The starting design is an antibody Fv set against a ricin B lectin domain-containing protein from Mycobacteriaceae.

Target sequence: MSVTVPAGIQEHTRVVRLQGGGLRFLDVVDGRIVTRPFGAVDAQHWRIVDIGGGLCVVEQVSSGRLLDTTGNRAVIRPRRDDDSQRWRLEDLGGGFVTLEQVSSGRFLEAGVDGDFPVVTRPPGDNEQTWRLGDP

Starting design: VH: QVQLKESGPGLVAPSQSLSITCTVSGFSLTSYGINWVRQPPGKGLEWLGMILKGDYTYYNSALKSRLSISKDNSKSQVFLKMNSLHTDDTARYYCARGLSEEESYWGQGTTLTVSS VL: DIQMTQSPASLSASVGETVTITCRASGNILKYLAWYQQKQGKSPQLLVYYANKLADGVPSRFSGSGSGTQYSLKINSLQPEDFGSYYCQHDALTPYTFGGGTKLEIK

The two are predicted to dock like this:
Amino acid sequence: MSVTVPAGIQEHTRVVRLQGGGLRFLDVVDGRIVTRPFGAVDAQHWRIVDIGGGLCVVEQVSSGRLLDTTGNRAVIRPRRDDDSQRWRLEDLGGGFVTLEQVSSGRFLEAGVDGDFPVVTRPPGDNEQTWRLGDP
Amino acid sequence: QVQLKESGPGLVAPSQSLSITCTVSGFSLTSYGINWVRQPPGKGLEWLGMILKGDYTYYNSALKSRLSISKDNSKSQVFLKMNSLHTDDTARYYCARGLSEEESYWGQGTTLTVSS
Amino acid sequence: DIQMTQSPASLSASVGETVTITCRASGNILKYLAWYQQKQGKSPQLLVYYANKLADGVPSRFSGSGSGTQYSLKINSLQPEDFGSYYCQHDALTPYTFGGGTKLEIK
């Protein structure tokens, strides 16, 4: 039995991996967003859902939860109607993007050491560029 | 039609600086990034760096301290600057849009000779 | 940084033969591998991207394959216009690097 998309639902979704520096990919440990080396798992698969106006929500395929923040630290949370879960995706060419959180104006950024935390910070750092890759 | 053309000084003395300009047409630098690649005579290709449409720059690790890439969107120009030139910097210099992408466009290249 | 080791450095073959050129990456590049052809005195031209996708206008006698650290370019039924140099290049992460090249000579 196939599932049919209901009339009126926007079809602008794409499942990707989000590559940060060092061939590390957006992932989750204990509800917190980190980067990890490539894994053949759908925990590193993210659904980019276009919601118009250059904005999107970013859903982890494995959990159905959305990219959000606690303070400056990226986390996943259940969907809620809040600008903290809305992101402006800008295409930089070559498969590279930035993700600006609507609620804070801060950009998603990969940490480069420690437990490789993902945070939000003001724009202008090369660790804020993410490459969209195939799942 | 997409075109890229490199222009530079041709001959430069060691220890001096280089500026090569990539002039583009048929597309906007606000929509596409540009890569720089060089090829010494009779040798292989070497990636130098790139500038993405959002002005993010990336450089060859060995050359990073001597390289700078910038652009002027209104003039449709990308600039490669390199300081402290050596004779080993003698090469043909290329700019390219879409390196390793479905649509890839290269300039003809311009030759730089570094000689005393 | 990822290093690309390309072999052979030179290759001679006759028209109609099938040839294979290989590249090994020093780390997993996840199919972010391209192949270029460069004819004497000309700019490089893209043949293959993402390991196995042909660029527009490239004849189907060219094919790419591989994954992980090991990649190949195959040219079936070699034609006189195929002579020149071939380079692999990864774009998995910066800095990007090219293989050392293969000079293909037609007998």
């Amino acid at each position: 039995m196939s599932v049919t998309v209901p009339a009126g639902i926007q079809e602008h979704t794409r499942v990707v991996r989000l590559q940060g520096g060092g061939l590390r990919f957006l992932d989750v440990v204990d509800g917190r967003i980190v980067t990890r080396p490539f894994g053949a798992v759908d925990a590193q698969h993210w659904r980019i859902v276009d919601i118009g106006g250059g904005l999107c929500v970013v859903e982890q395929v494995s959990s159905g939860r959305l990219l959000d923040t606690t303070g400056n630290r990226a986390v996943i949370r259940p969907r809620r109607d809040d600008d903290s879960q809305r992101w402006r995706l800008e295409d930089l060419g070559g498969g590279f993007v930035t993700l600006e959180q609507v609620s804070s104006g801060r950009f998603l950024e990969a940490g480069v050491d420690g437990d490789f935390p993902v945070v939000t910070r003001p724009p202008g750092d090369n660790e804020q560029t993410w490459r969209l890759g195939d799942p | 039609q997409v075109q890229l053309k490199e222009s530079g000084p041709g001959l430069v003395a060691p220890s001096q600086s280089l500026s090569i300009t990539c002039t583009v047409s048929g597309f906007s630098l606000t929509s596409y990034g540009i890569n720089w690649v060089r090829q010494p005579p009779g040798k292989g290709l070497e990636w130098l760096g790139m500038i993405l449409k959002g002005d993010y720059t990336y450089y060859n690790s060995a050359l990073k301290s001597r390289l700078s890439i910038s652009k002027d969107n209104s003039k449709s120009q990308v600039f490669l600057k390199m300081n402290s030139l050596h004779t080993d910097d003698t090469a043909r210099y290329y700019c390219a849009r879409g390196l390793s992408e479905e649509e890839s466009y290269w300039g003809q290249g311009t030759t730089l000779t570094v000689s005393s | 940084d990822i290093q690309m080791t390309q072999s052979p450095a030179s290759l001679s073959a006759s028209v109609g033969e099938t040839v294979t050129i290989t590249c090994r990456a020093s780390g997993n590049i996840l199919k972010y591998l391209a192949w270029y052809q460069q004819k004497q005195g000309k700019s490089p031209q893209l043949l293959v991207y993402y390991a196995n996708k042909l660029a527009d206008g490239v004849p189907s006698r060219f094919s790419g394959s591989g994954s992980g650290t090991q990649y190949s370019l195959k040219i079936n039924s070699l034609q006189p216009e195929d002579f020149g140099s071939y380079y692999c290049q990864h774009d998995a992460l910066t800095p990007y690097t090219f293989g050392g090249g293969t000079k293909l000579e037609i007998k």

Antibody residues carry H: or L: for heavy or light chain and are numbered sequentially along each, while target residues have no prefix. CDR-H2 lies across target strand residues Leu92, Phe96 and Thr98 and reaches Asn126 and Thr129. CDR-L1 and CDR-L3 meet Leu23 and Arg131. All structures and binding effects here come from computation, not experiment.

## Round 1: H:57 and L:93

What happens with H:p.Thr57Lys and L:p.Leu93Thr together? H:Thr57 in CDR-H2 hydrogen-bonds to Asn126 through its backbone, and L:Leu93 in CDR-L3 rests against Gly22 and Leu23.

The pair is predicted to boost binding and becomes the running best. H:Lys57 keeps the backbone bond, L:Thr93 touches only Leu23, and H:Tyr56 loses touch with Asn126. These contacts don't explain the gain, and neither swap can claim it alone.

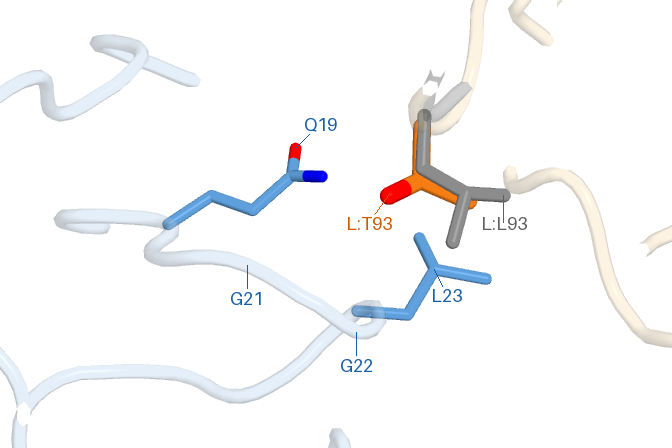
L:p.Leu93Thr beside Gly22 and Leu23, with the old side chain gray, the new one orange and target residues blue. The close-ups each come from a single predicted structure, whose polar contacts are dashed; a bond that most other predictions lack is treated as absent in the text.

## Round 2: L:93

How does L:p.Thr93Tyr fare? The threonine sits against Leu23 in a target loop.

Predicted binding diminishes sharply, and the swap is dropped. The variant cannot be placed reliably on the target, perhaps because an aromatic ring is too bulky here.

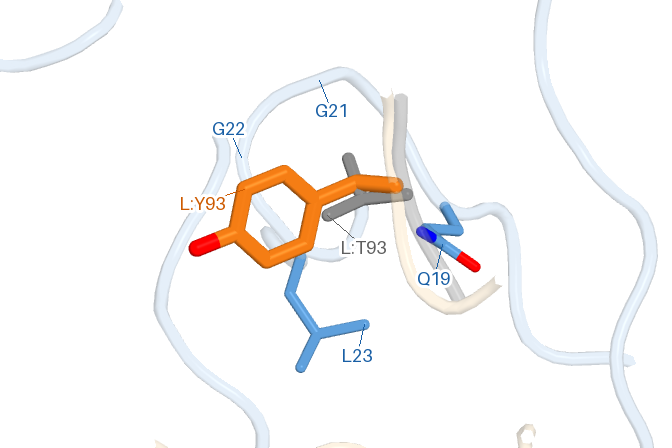
L:p.Thr93Tyr with Gln19, Gly21, Gly22 and Leu23.

## Round 3: H:53 and H:54

What if H:p.Lys53Gly and H:p.Gly54Lys shift a lysine along CDR-H2? H:Lys53 contacts Asp91 and Leu92 and hydrogen-bonds to the Asp91 backbone, while H:Gly54 only grazes Leu92.

This is predicted to boost binding, and both swaps join the running best. H:Gly53 bonds backbone to backbone with Leu92, and H:Lys54 lies along Glu90 and Leu92. H:Tyr56 regains Asn126 and bonds to Gln128, and H:Glu101 reaches Gly94. Glycine may let the loop settle against the strand while lysine meets an acidic neighbor.

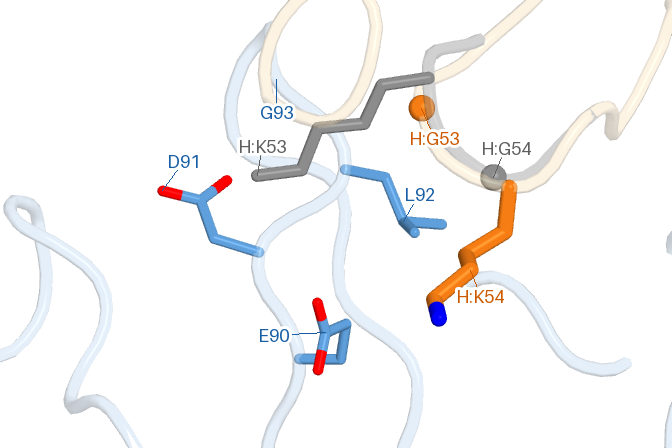
H:p.Lys53Gly and H:p.Gly54Lys along Glu90, Asp91, Leu92 and Gly93.

## Round 4: H:31 and H:53

Where do H:p.Ser31Arg and H:p.Gly53Leu lead? H:Ser31 in CDR-H1 and H:Gly53 make backbone-to-backbone hydrogen bonds with Gly93 and Leu92, respectively.

Together they are predicted to diminish binding, so neither stays. H:Arg31 finds no lasting partner. H:Leu53 keeps its bond and leans on Leu92, but L:Leu30 loses Leu23. The missing Gly93 bond or a shifted fit could be responsible.

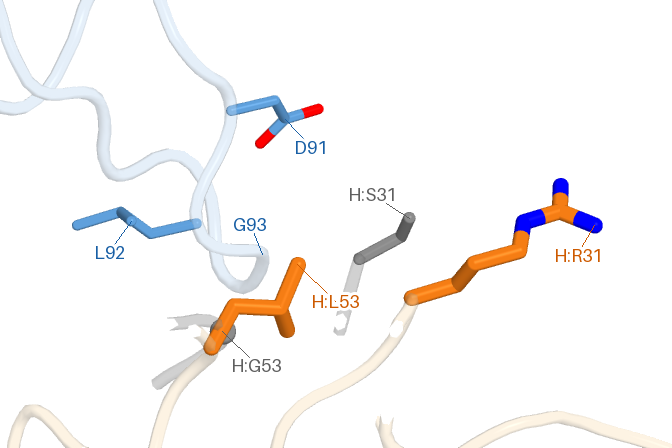
H:p.Ser31Arg and H:p.Gly53Leu near Asp91, Leu92 and Gly93.

## Round 5: L:92

What does L:p.Ala92Tyr do? This CDR-L3 alanine touches Leu23, and its backbone hydrogen-bonds to Gln19 and Arg131.

The swap is predicted to diminish binding greatly and is discarded. No dependable bound arrangement emerges. With the backbone held so close to the target, there is probably little room for a ring.

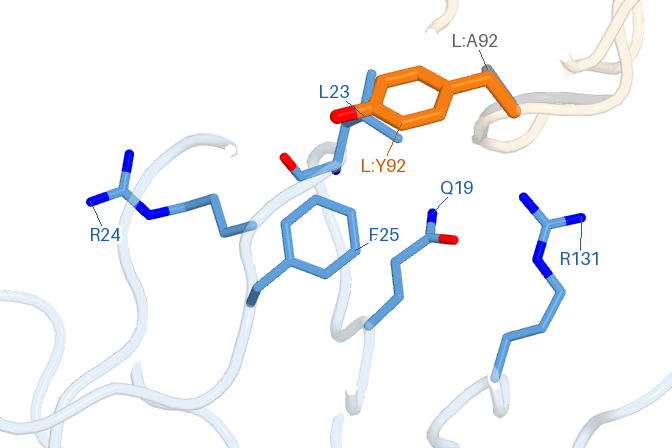
L:p.Ala92Tyr laid onto the earlier design's pose, with Gln19, Leu23, Phe25 and Arg131.

## Round 6: H:58 and L:93

What comes of H:p.Tyr58Trp with L:p.Thr93Val? H:Tyr58 in CDR-H2 rests on Asn126 and hydrogen-bonds to its backbone and to Thr129. L:Thr93 touches Leu23 and by now bonds to the Gly22 backbone.

Predicted binding is essentially unchanged, and the running best stands. H:Trp58 covers Asn126 and Thr129, L:Val93 touches Gly22, and H:Tyr56 loses Gly124. The hydrogen bonds go with the hydroxyls, but nonpolar contact may compensate.

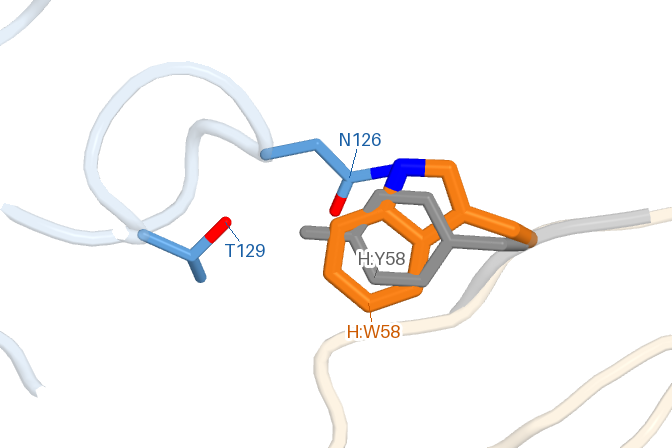
H:p.Tyr58Trp beside Asn126 and Thr129.

## Round 7: H:101 and L:91

What if H:p.Glu101Leu and L:p.Asp91Trp remove two negative charges? H:Glu101 in CDR-H3 touches Gly94. L:Asp91 in CDR-L3 holds Arg131 with a salt bridge and a backbone hydrogen bond.

The prediction hardly moves, so the swaps are left behind. H:Leu101 just brushes Gly94. L:Trp91 keeps the backbone bond and lies against Arg131, which loses L:Tyr32 but bonds to L:Tyr96. H:Ser100 also bonds to the Gly94 backbone. Aromatic rings pair well with arginine, which may offset the lost salt bridge.

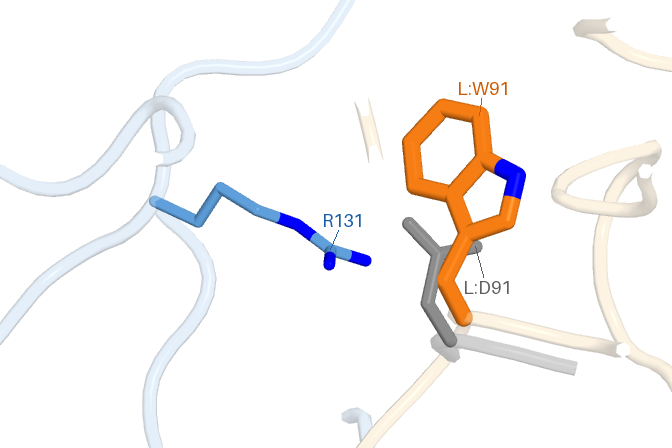
L:p.Asp91Trp with Arg131.

## Round 8: H:53 and H:54

How do H:p.Gly53Leu and H:p.Lys54Gly play out? The glycine bonds to the Leu92 backbone, and the lysine contacts Glu90 and Leu92.

Binding is predicted to diminish, and the pair is set aside. H:Leu53 keeps the bond and touches Leu92, but H:Gly54 holds nothing consistently. Farther off, H:Glu101 loses Gly94, L:Leu30 loses Leu23, and L:Ala92 loses its Arg131 bond. Losing the lysine and shifting the fit may both contribute.

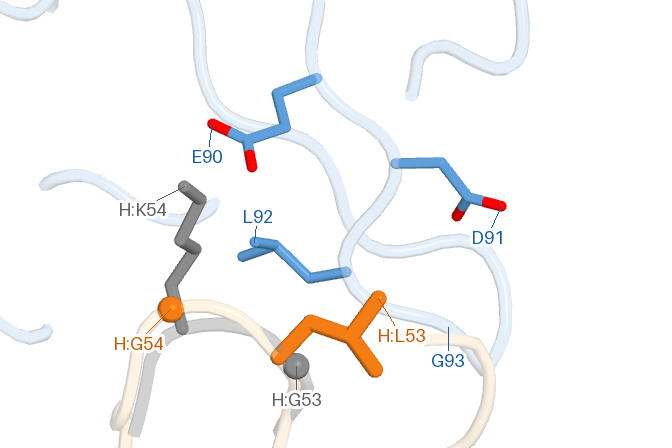
H:p.Gly53Leu and H:p.Lys54Gly along Glu90, Asp91, Leu92 and Gly93.

## Round 9: L:91

What about L:p.Asp91Pro? The aspartate engages Arg131 through both its charge and its backbone.

Proline is predicted to diminish binding and is not kept. The backbone bond survives and H:Ser100 gains one to Gly94, but the salt bridge disappears. Unlike tryptophan, proline seems to offer the arginine nothing in exchange.

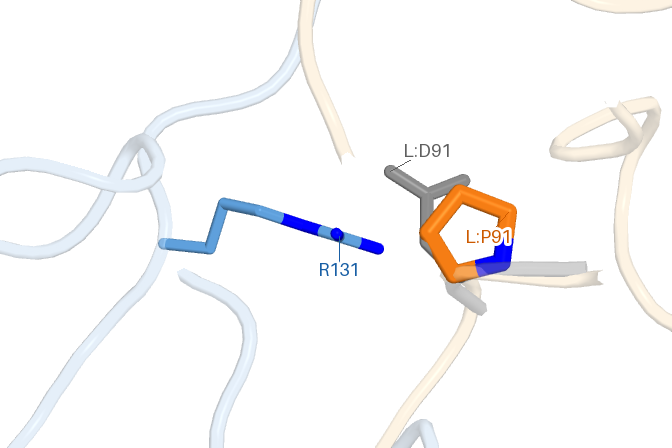
L:p.Asp91Pro with Arg131.

## Round 10: H:101

What is the effect of H:p.Glu101Phe? The glutamate lies against Gly94 in a target loop.

The swap is expected to diminish binding, so glutamate stays. Phenylalanine touches the same glycine, leaving the decline unexplained by contacts.

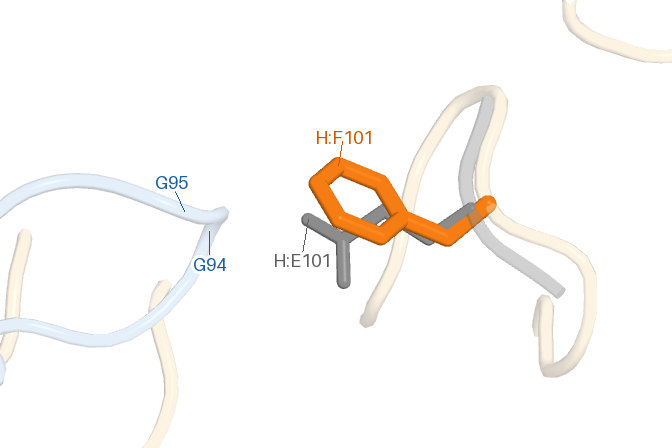
H:p.Glu101Phe near Gly94 and Gly95.

## Round 11: H:53 and H:57

How does the design respond to H:p.Gly53Asn and H:p.Lys57Gln? Both old residues hydrogen-bond through their backbones, to Leu92 and Asn126 respectively.

Predicted binding diminishes steeply, and the running best holds. Both bonds persist and H:Asn53 touches Leu92, yet H:Tyr56 loses Gly124 and Gln128, and L:Leu30 again loses Leu23. A side chain at H:53 may nudge the whole interface, though the lost charge at H:57 could matter too.

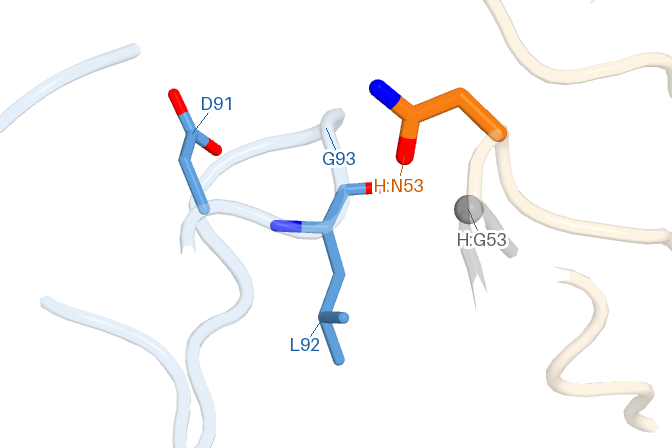
H:p.Gly53Asn beside Asp91, Leu92 and Gly93.

## Round 12: H:33

What follows from H:p.Gly33Leu? This CDR-H1 glycine makes only glancing contact with Leu92 and Gly93.

Leucine is predicted to boost binding and enters the running best. It nestles against Gly93, Gly94 and Phe96, while H:Glu101 leaves Gly94. It likely fills a gap, since the target's glycines allow a close approach and Phe96 offers a hydrophobic partner.

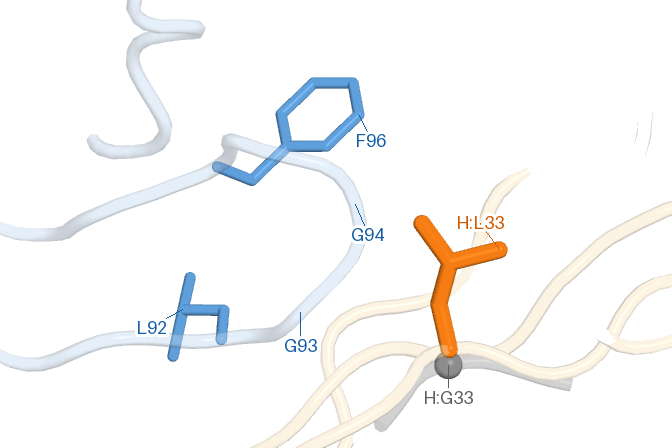
H:p.Gly33Leu with Leu92, Gly93, Gly94 and Phe96.

## Round 13: H:56 and L:30

What do H:p.Tyr56Thr and L:p.Leu30Val bring? H:Tyr56 in CDR-H2 spans Leu92, Thr98, Gly124, Asp125, Asn126 and Thr129. L:Leu30 in CDR-L1 meets Leu23, Phe25 and Phe38.

The combination is predicted to diminish binding and goes no further. H:Thr56 retains only Asn126, L:Val30 loses Phe25, and the hydrogen bonds from H:Tyr58 and L:Thr93 vanish. L:Tyr50 now touches Asp134 and L:Lys53 forms a salt bridge with it, apparently too little to replace the lost packing.

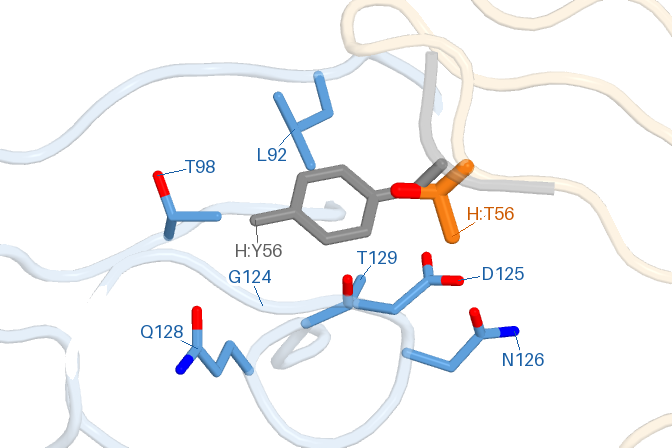
H:p.Tyr56Thr among Leu92, Thr98, Gly124, Asp125, Asn126 and Thr129.

## Round 14: H:100 and L:92

What changes with H:p.Ser100Gly and L:p.Ala92Val? H:Ser100 in CDR-H3 has no regular target partner. L:Ala92 touches Leu23 and bonds through its backbone to Gln19 and Arg131.

Binding is predicted to stay about level, and neither swap is adopted. H:Gly100 also sits free, and L:Val92 keeps only the Gln19 bond. L:Leu30 loses Leu23 and L:Thr93 loses its Gly22 bond. The contacts don't show why these losses cost so little.

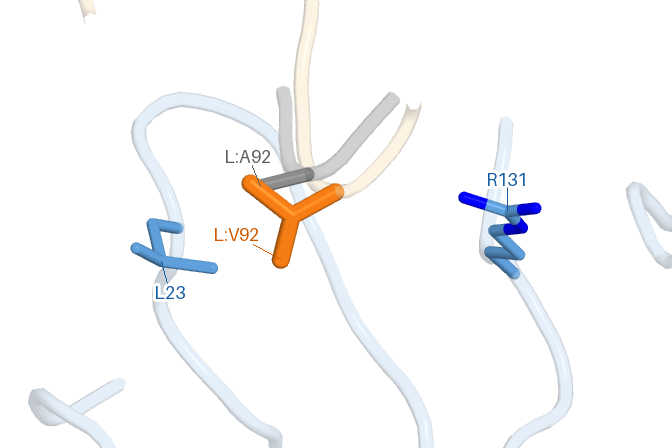
L:p.Ala92Val with Leu23 and Arg131.

## What this target wants

The overall best comes from round 12. It carries H:p.Gly33Leu, H:p.Lys53Gly, H:p.Gly54Lys, H:p.Thr57Lys and L:p.Leu93Thr, which together are predicted to boost binding greatly over the start, with a confidently modelled interface.

Final design: VH: QVQLKESGPGLVAPSQSLSITCTVSGFSLTSYLINWVRQPPGKGLEWLGMILGKDYKYYNSALKSRLSISKDNSKSQVFLKMNSLHTDDTARYYCARGLSEEESYWGQGTTLTVSS VL: DIQMTQSPASLSASVGETVTITCRASGNILKYLAWYQQKQGKSPQLLVYYANKLADGVPSRFSGSGSGTQYSLKINSLQPEDFGSYYCQHDATTPYTFGGGTKLEIK

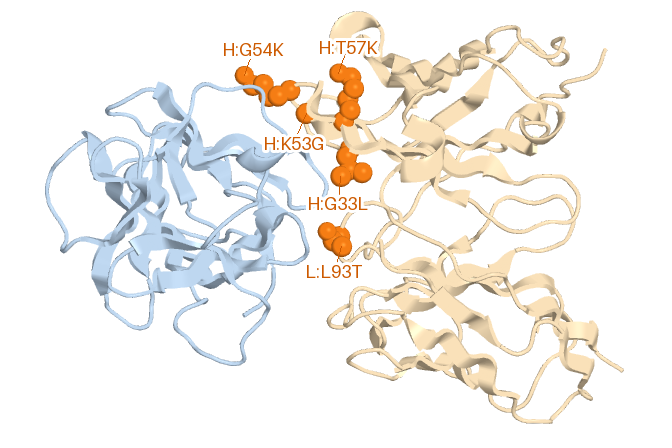
The final complex, with the target pale blue, the binder pale orange and side chains that differ from the start as orange spheres.

On the heavy chain, the predictions favor hydrophobic cover around Phe96 from H:Leu33, H:Met50 and H:Leu52. They favor glycine at H:53, against the Leu92 backbone, paired with lysine at H:54, which forms a salt bridge with Glu90 in the final model. Broad aromatics at H:56 and H:58 cover the region around Asn126 and Thr129, while H:Lys57 contributes a backbone bond.

On the light chain, they favor leucine at L:30 against Leu23, Phe25 and Phe38, and compact residues at L:92 and L:93. Arg131 is well served by aspartate at L:91, though tryptophan is tolerated in one pairing.

The predictions argue against tyrosine at L:92 or L:93, proline at L:91 and phenylalanine at H:101. Restoring a side chain at H:53, or shrinking H:56 and L:30 together, also looks unfavorable, although that evidence comes only from paired swaps.